Side-chain changes in a minibinder against a Roseovarius DUF6455 protein

The starting design is a 63-residue minibinder of three helices, modelled against a DUF6455 domain-containing protein from Roseovarius.

Target: MPPLGDMRRHYWLVLDMARLAGVDLVAAFRDGRIDNKSWAAMVASCRMCGDVEACKDCLQDRSVGGEPPSGCRNRAKFTWLREEQKATIS

Starting design: PPLHVLRHLHPPGGPAAARYYRDLIAIMKSNLRATSDPEMRRALREMIEEVKEDFRYYLEHFA

Binder helix 2 lies across the target's Y11, W12, L15, V26, F29 and W39, with polar links to R30 and N36. Helix 3 covers target M7 and R8 and forms salt bridges with R8 and R47. All structures are computed, and every effect on binding is a prediction drawn from them, with nothing measured. Each variant modifies the incumbent, the best design so far, and is compared with it. Changes always refer to binder residues.

Variant 1. H4->R and P12->M alter loop residues with no steady target contact. N31->Q lengthens a helix 2 amide bonded to target Y11 and N36, and E50->D shortens a helix 3 acid paired with target R8. The modelled interaction gets stronger, and all four carry forward. R4 reaches target W12 and D16, binder V5 and H8 join that patch, Q31 trades target N36 for packing on Y11 and W39, and D50 keeps the salt bridge. Engaging the binder's N-terminal segment may help, though no single change can be credited.

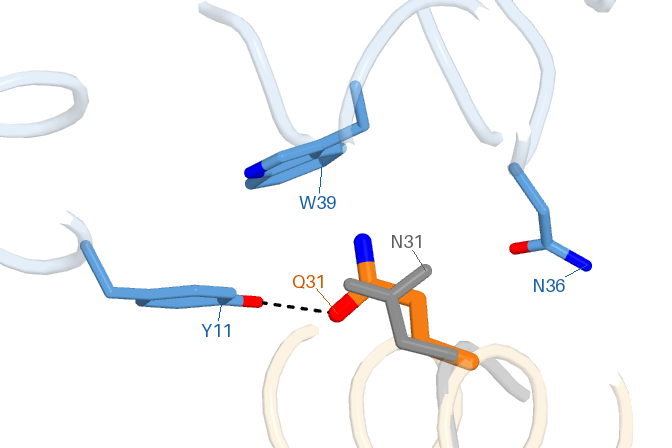
N31->Q beside target Y11, N36 and W39, with the old side chain gray, the new one orange and target residues blue. The close-ups each come from a single predicted structure, whose polar contacts are dashed; only those that persist from model to model count as bonds in the text.

Variant 2. P11->G replaces a loop proline that has no steady contact with the target. This strengthens the modelled interaction, and the variant becomes the incumbent. Glycine makes no steady contact either, so contacts do not explain the gain; a more flexible loop might let the helices settle better.

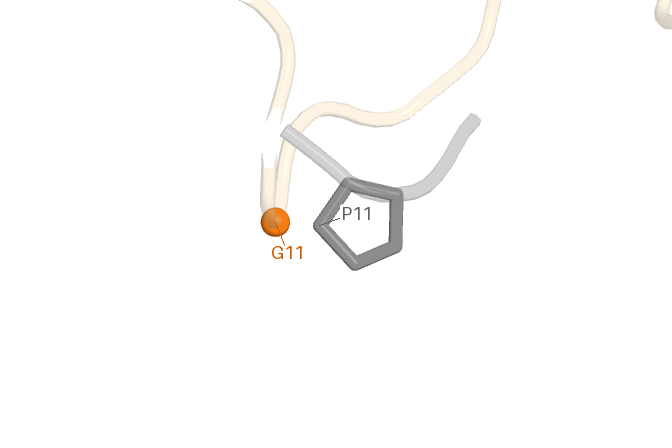
P11->G, with no target residue near enough to draw.

Variant 3. In helix 1, R7->L replaces a residue with a backbone hydrogen bond to target R19, and H8->R one that touches target L15, D16 and R19. R19->W removes a helix 2 charge near target R30, while A43->W enlarges a helix 3 contact with target M7. The modelled interaction gets much weaker. Binder L7 and R8 only graze target R19, and binder R4 loses its salt bridge. Loosening of helix 1 is a likely contributor.

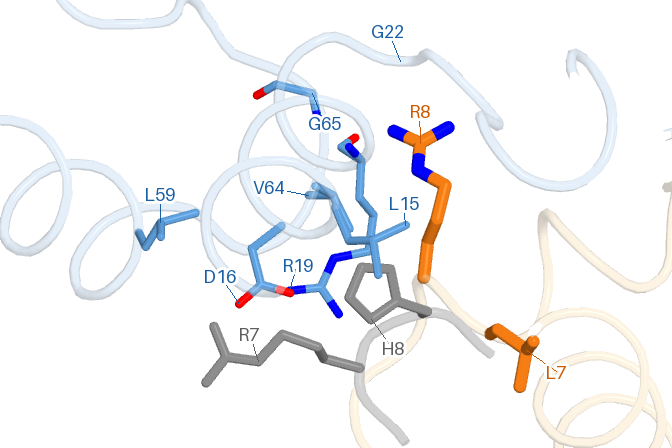
H8->R and R7->L near target L15, D16 and R19.

Variant 4. Three binder arginines are replaced: R4->A at target W12 and D16, R7->F at target R19, and R19->V near target R30. The result is a weaker modelled interaction. None of the new residues holds a steady contact, and binder H8 loses its hydrogen bond to target D16. Removing polar partners from this acid probably costs more than relieving the like charge at target R30 returns.

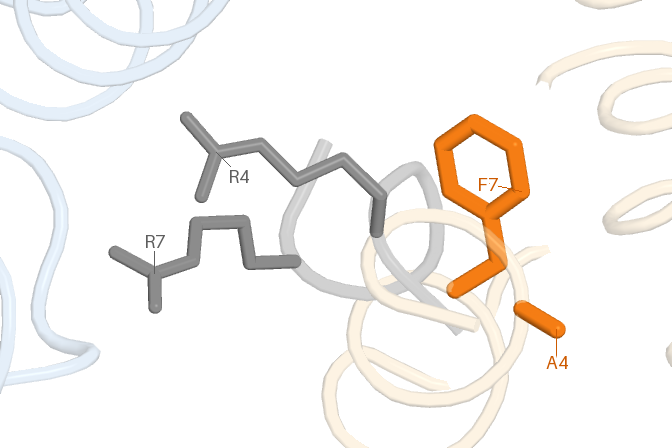
R4->A and R7->F, with the old binder laid onto the new pose and no target residue near enough to draw.

Variant 5. V5->A trims a helix 1 residue resting on target W12. L9->V in helix 1 and D54->E in helix 3 alter positions without steady contacts. The modelled interaction strengthens, and all three are kept. A5 still touches the tryptophan, binder L24 regains it, and binder R19 no longer crowds target R30. A small reseating of the helices could be responsible.

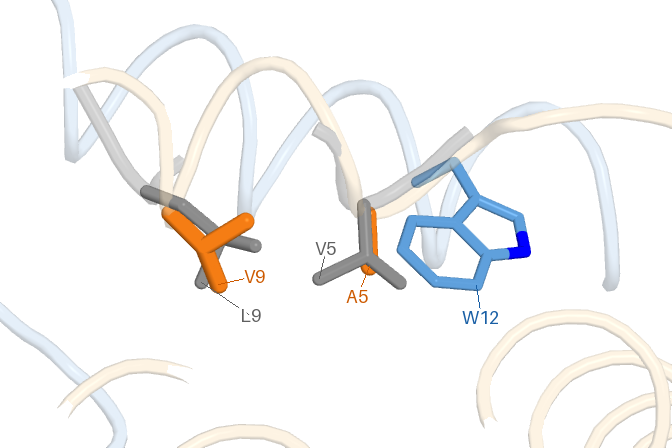
V5->A and L9->V, with target W12.

Variant 6. I27->V removes one carbon from the helix 2 residue lodged among target V26, F29 and W39. The modelled interaction is essentially unchanged, so the incumbent stays. Valine loses target V26 but keeps both aromatic rings, which appear to be the more important partners.

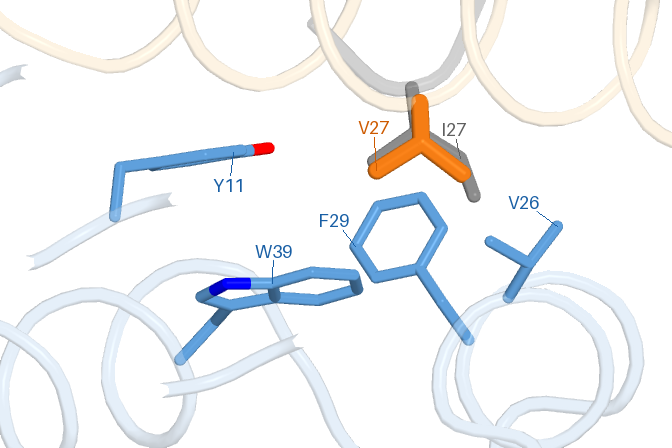
I27->V among target Y11, V26, F29 and W39.

Variant 7. In helix 2, D23->E lengthens the acid at target V26 and R30, and S30->N alters a hydrogen-bond partner of target N36. In helix 3, E39->R reverses the charge that lies on target M7 and pairs with R47. The modelled interaction weakens sharply. E23 and N30 preserve the old contacts, whereas binder R39 holds none and H8 loses target L15 and D16. Repulsion from target R47 is the likeliest cause.

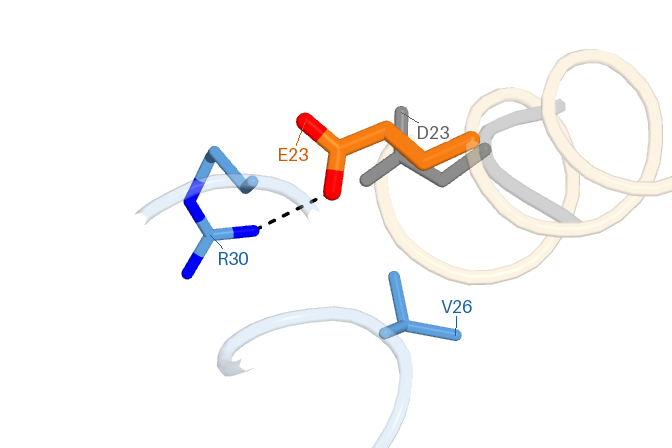
D23->E beside target V26 and R30.

Variant 8. R4->H, A5->V and Q31->N restore starting residues, replacing side chains that touch target W12 and D16, W12 alone, and Y11 and W39, respectively. Little changes in the modelled interaction, and the incumbent remains. H4 and V5 both touch target W12, while N31 bonds to target Y11 and N36. Neither the position 4 salt bridge nor the longer amide seems essential here.

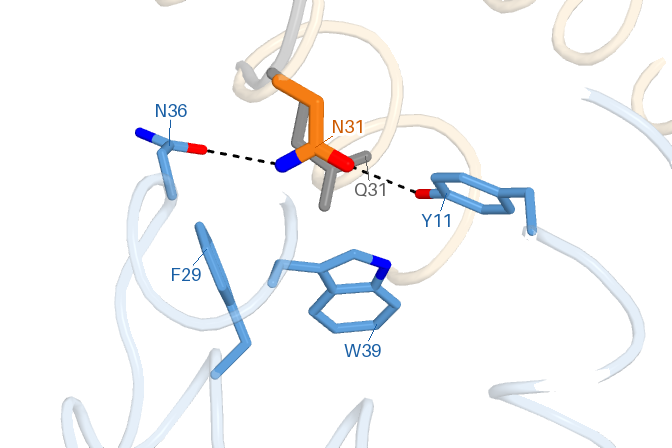
Q31->N among target Y11, F29, N36 and W39.

Variant 9. I27->T introduces a hydroxyl where isoleucine meets target V26, F29 and W39. The modelled interaction holds about level, and the change is not kept. Like valine, threonine retains the two rings and loses target V26, suggesting that a compact branched shape suffices despite some polarity.

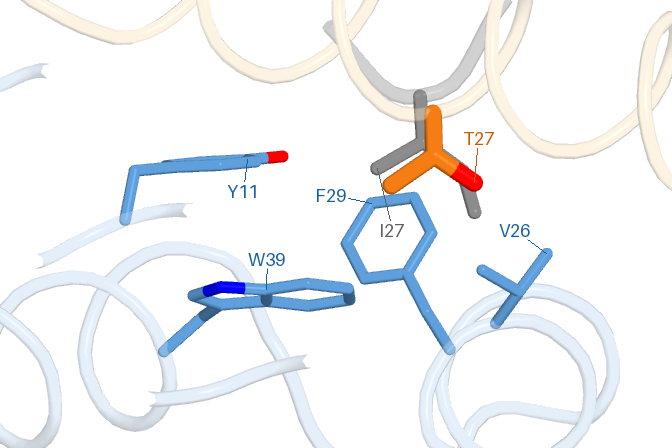
I27->T among target Y11, V26, F29 and W39.

Variant 10. R4->H again replaces the partner of target W12 and D16. Q31->R puts a charge where glutamine meets target Y11 and W39, and M40->A shortens a helix 3 residue on target M7. The modelled interaction becomes far weaker. All three positions keep their partners, so contacts explain little. Since H4 is tolerated in variant 8, suspicion falls on a partly buried R31 or a gap left by A40.

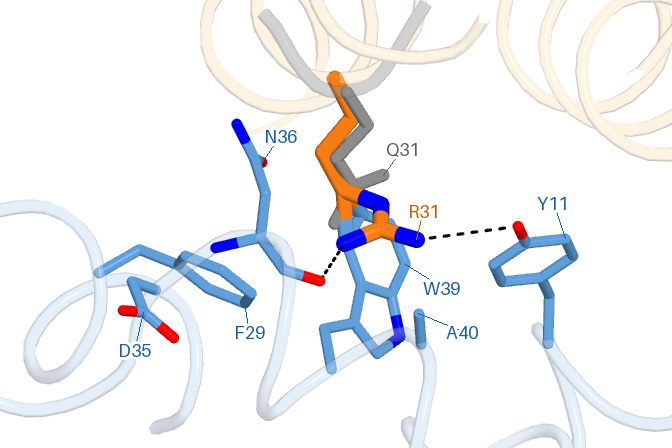
Q31->R near target Y11, F29, N36 and W39.

Variant 11. H8->F replaces the histidine at target L15, D16 and R19, and I27->D the isoleucine at target V26, F29 and W39. A34->I enlarges a helix 2 contact with target N36, and E39->D shortens the acid at target M7 and R47. The modelled interaction gets much weaker, and no reliable binding arrangement emerges. New contacts cannot be assigned, but burying aspartate against aromatic rings would be expected to be costly.

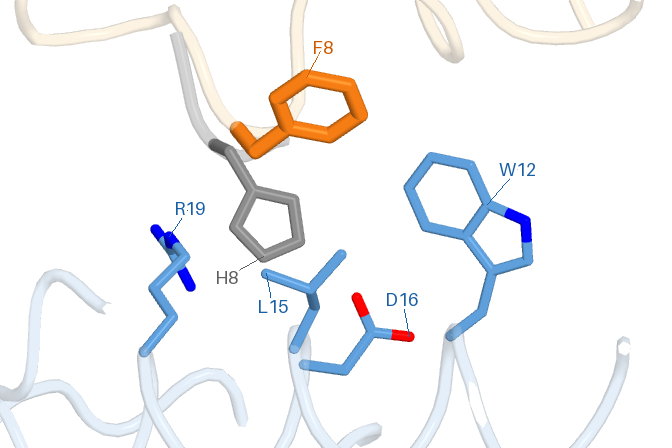
H8->F near target W12, L15, D16 and R19, with the variant laid onto the earlier design's pose.

Variant 12. A5->I enlarges a contact with target W12, S30->W and A34->K replace small neighbors of target N36, and E46->Y removes a helix 3 salt bridge to target R8. There is no appreciable shift in the modelled interaction, and the incumbent stands. I5 stays on target W12, W30 covers target F29 and N36, K34 skims N36, and Y46 lies against target R8. Added packing may offset the lost polar bonds.

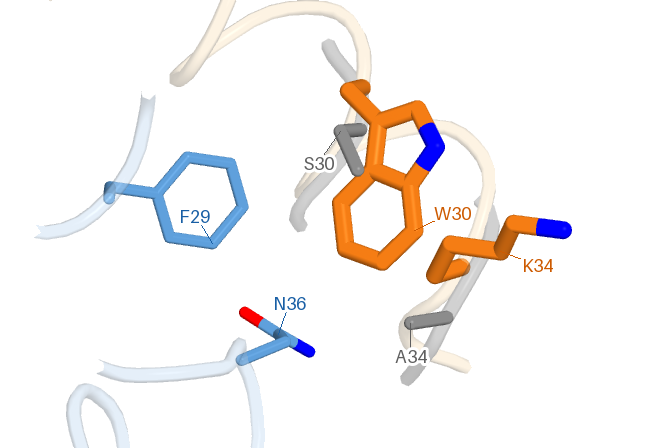
S30->W and A34->K beside target F29 and N36.

Variant 13. M28->K charges a helix 2 residue lying on target Y11 and W12. E39->P replaces the acid at target M7 and R47, and V51->L enlarges a helix 3 contact with target W12. A large weakening of the modelled interaction follows. L51 keeps its contact, but K28 scarcely reaches the aromatic patch, P39 makes no steady contact, and binder Q31 loses target Y11. Lost hydrophobic cover and the missing salt bridge could both contribute.

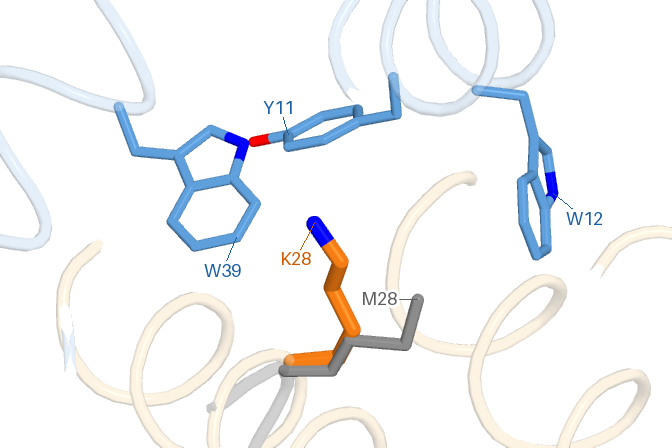
M28->K near target Y11, W12 and W39.

Variant 14. R7->K replaces an arginine that now has a salt bridge to target D16 and a backbone hydrogen bond to target R19. G13->S in the loop and F62->L in helix 3 alter residues without steady contacts. The modelled interaction gets stronger, giving a new incumbent. K7 keeps both bonds and also packs against both partners. Lysine may fit more closely, although the other changes could act indirectly.

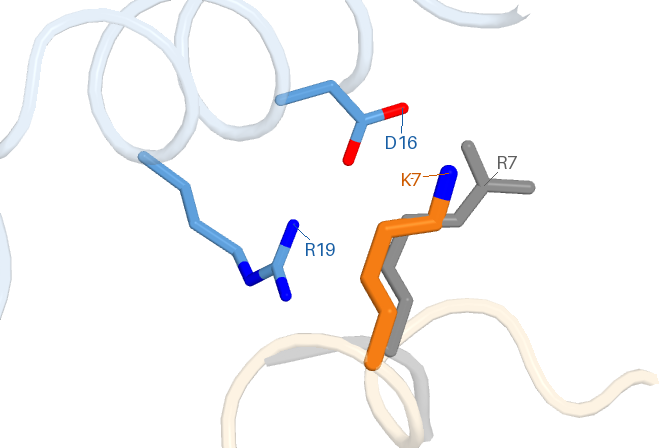
R7->K beside target D16 and R19.

Variant 15. K7->Y and H8->E replace the helix 1 pair at target D16 and R19. R19->Y removes the binder charge near target R30, and I27->F enlarges the residue at target V26, F29 and W39. The modelled interaction is far weaker. Y7 turns to target R62, and E8 pairs with target R19 but sits near the like-charged D16. F27 adds target Y11 and L15, yet binder Y20 and L24 lose V26. Charge mismatch and crowding are plausible causes.

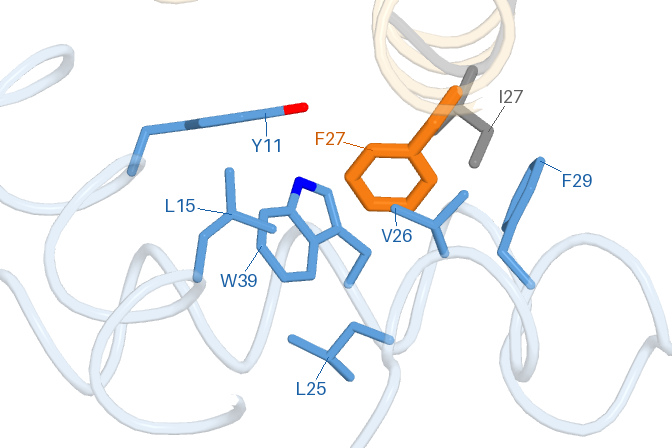
I27->F among target Y11, L15, V26, F29 and W39.

Variant 16. K7->E and H8->T alter the same pair at target D16 and R19, and I27->Q places an amide against target V26, F29 and W39. This weakens the modelled interaction. E7 pairs with target R62, T8 bonds to target R19, and Q27 bonds to target Y11 while keeping F29 and W39. The new bonds apparently fail to compensate for abandoning target D16 and loosening the packing at V26.

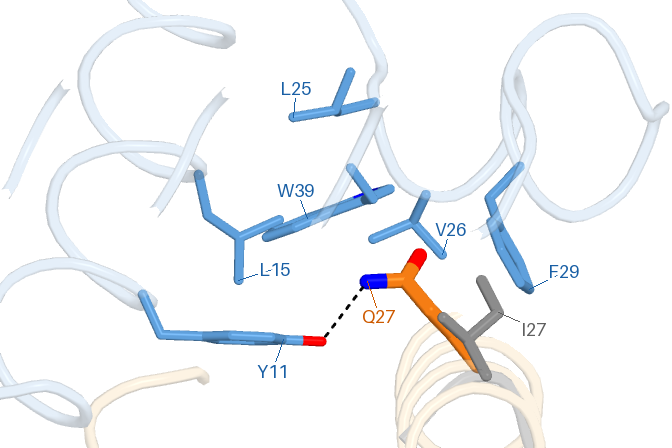
I27->Q among target Y11, L15, V26, F29 and W39.

Variant 17. H8->F removes the imidazole that bonds to target D16, Y20->L shrinks a helix 2 contact with target V26, and M28->W adds bulk at target Y11 and W12. The modelled interaction gets weaker. F8 and W28 reach more target residues, but the hydrogen bond to D16 disappears, binder K7 loses its packing, and L20 only brushes target V26. The larger rings may displace their neighbors.

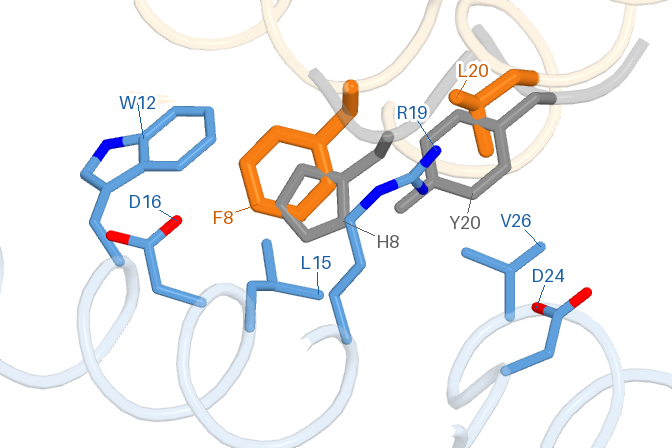
H8->F and Y20->L near target W12, L15, D16, R19 and V26.

Variant 18. Y20->Q exchanges the ring resting on target V26 for an amide. The modelled interaction stays much the same, as does the incumbent. Q20 keeps that contact and adds a hydrogen bond to target D24, so an aromatic residue seems unnecessary here.

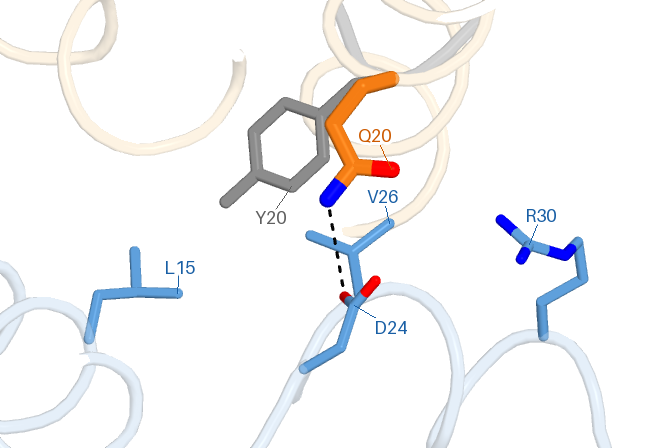
Y20->Q near target L15, D24, V26 and R30.

Variant 19. D23->E, now alone, lengthens the acid that touches target V26 and pairs with R30. The modelled interaction is effectively unaltered, and the change is not adopted. E23 keeps both contacts and also packs on target R30. This tolerance suggests that the loss in variant 7 comes from its other changes.

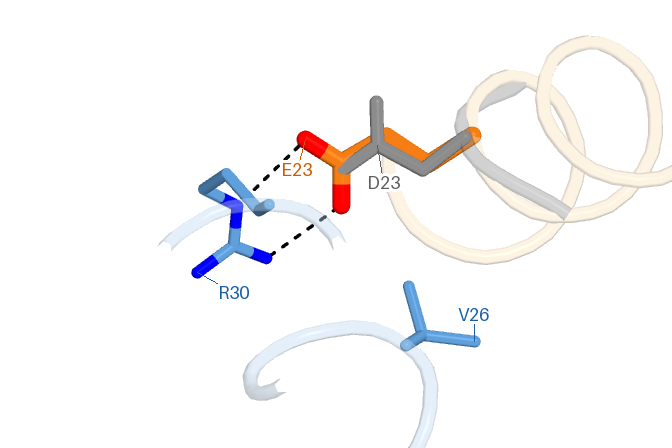
D23->E beside target V26 and R30.

The best design overall is variant 14, which includes the changes from variants 1, 2 and 5. Its modelled interaction is far stronger than the starting design's, and its interface is predicted with confidence.

Final design: PPLRALKHVHGMSGPAAARYYRDLIAIMKSQLRATSDPEMRRALREMIEDVKEEFRYYLEHLA

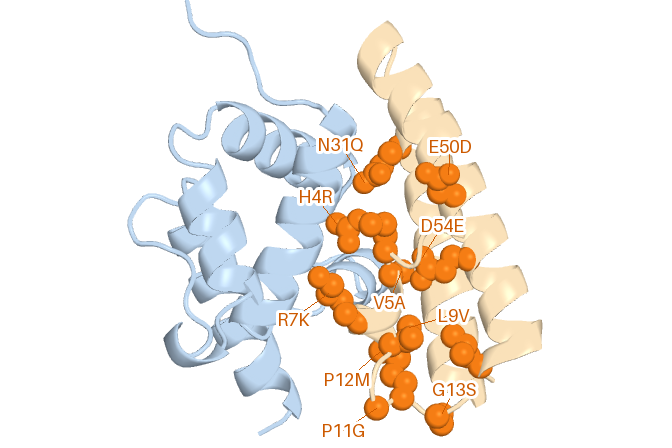
The final complex, with the target pale blue, the binder pale orange and side chains that differ from the start as orange spheres.

The predictions favor a hydrophobic center, with binder L24, I27, M28, M47 and V51 covering target Y11, W12, V26, F29 and W39, and M40 on target M7. Position 27 accepts isoleucine, valine or threonine, and position 31 suits either amide, bonded to target Y11. Around this center, the favored pattern is lysine at binder position 7 and histidine at 8 facing target D16, an acid at 39 for target R47, and either acid at 23 for target R30. Positions 4, 5, 20, 30 and 46 look more permissive, and glycine is preferred to proline at loop position 11.

The predictions argue against charges at binder positions 27, 28 and 31, large rings at 27 and 28, loss of the acid at 39, and stripping target D16 of its polar partners. These cautions come from combined changes, so each remains an inference.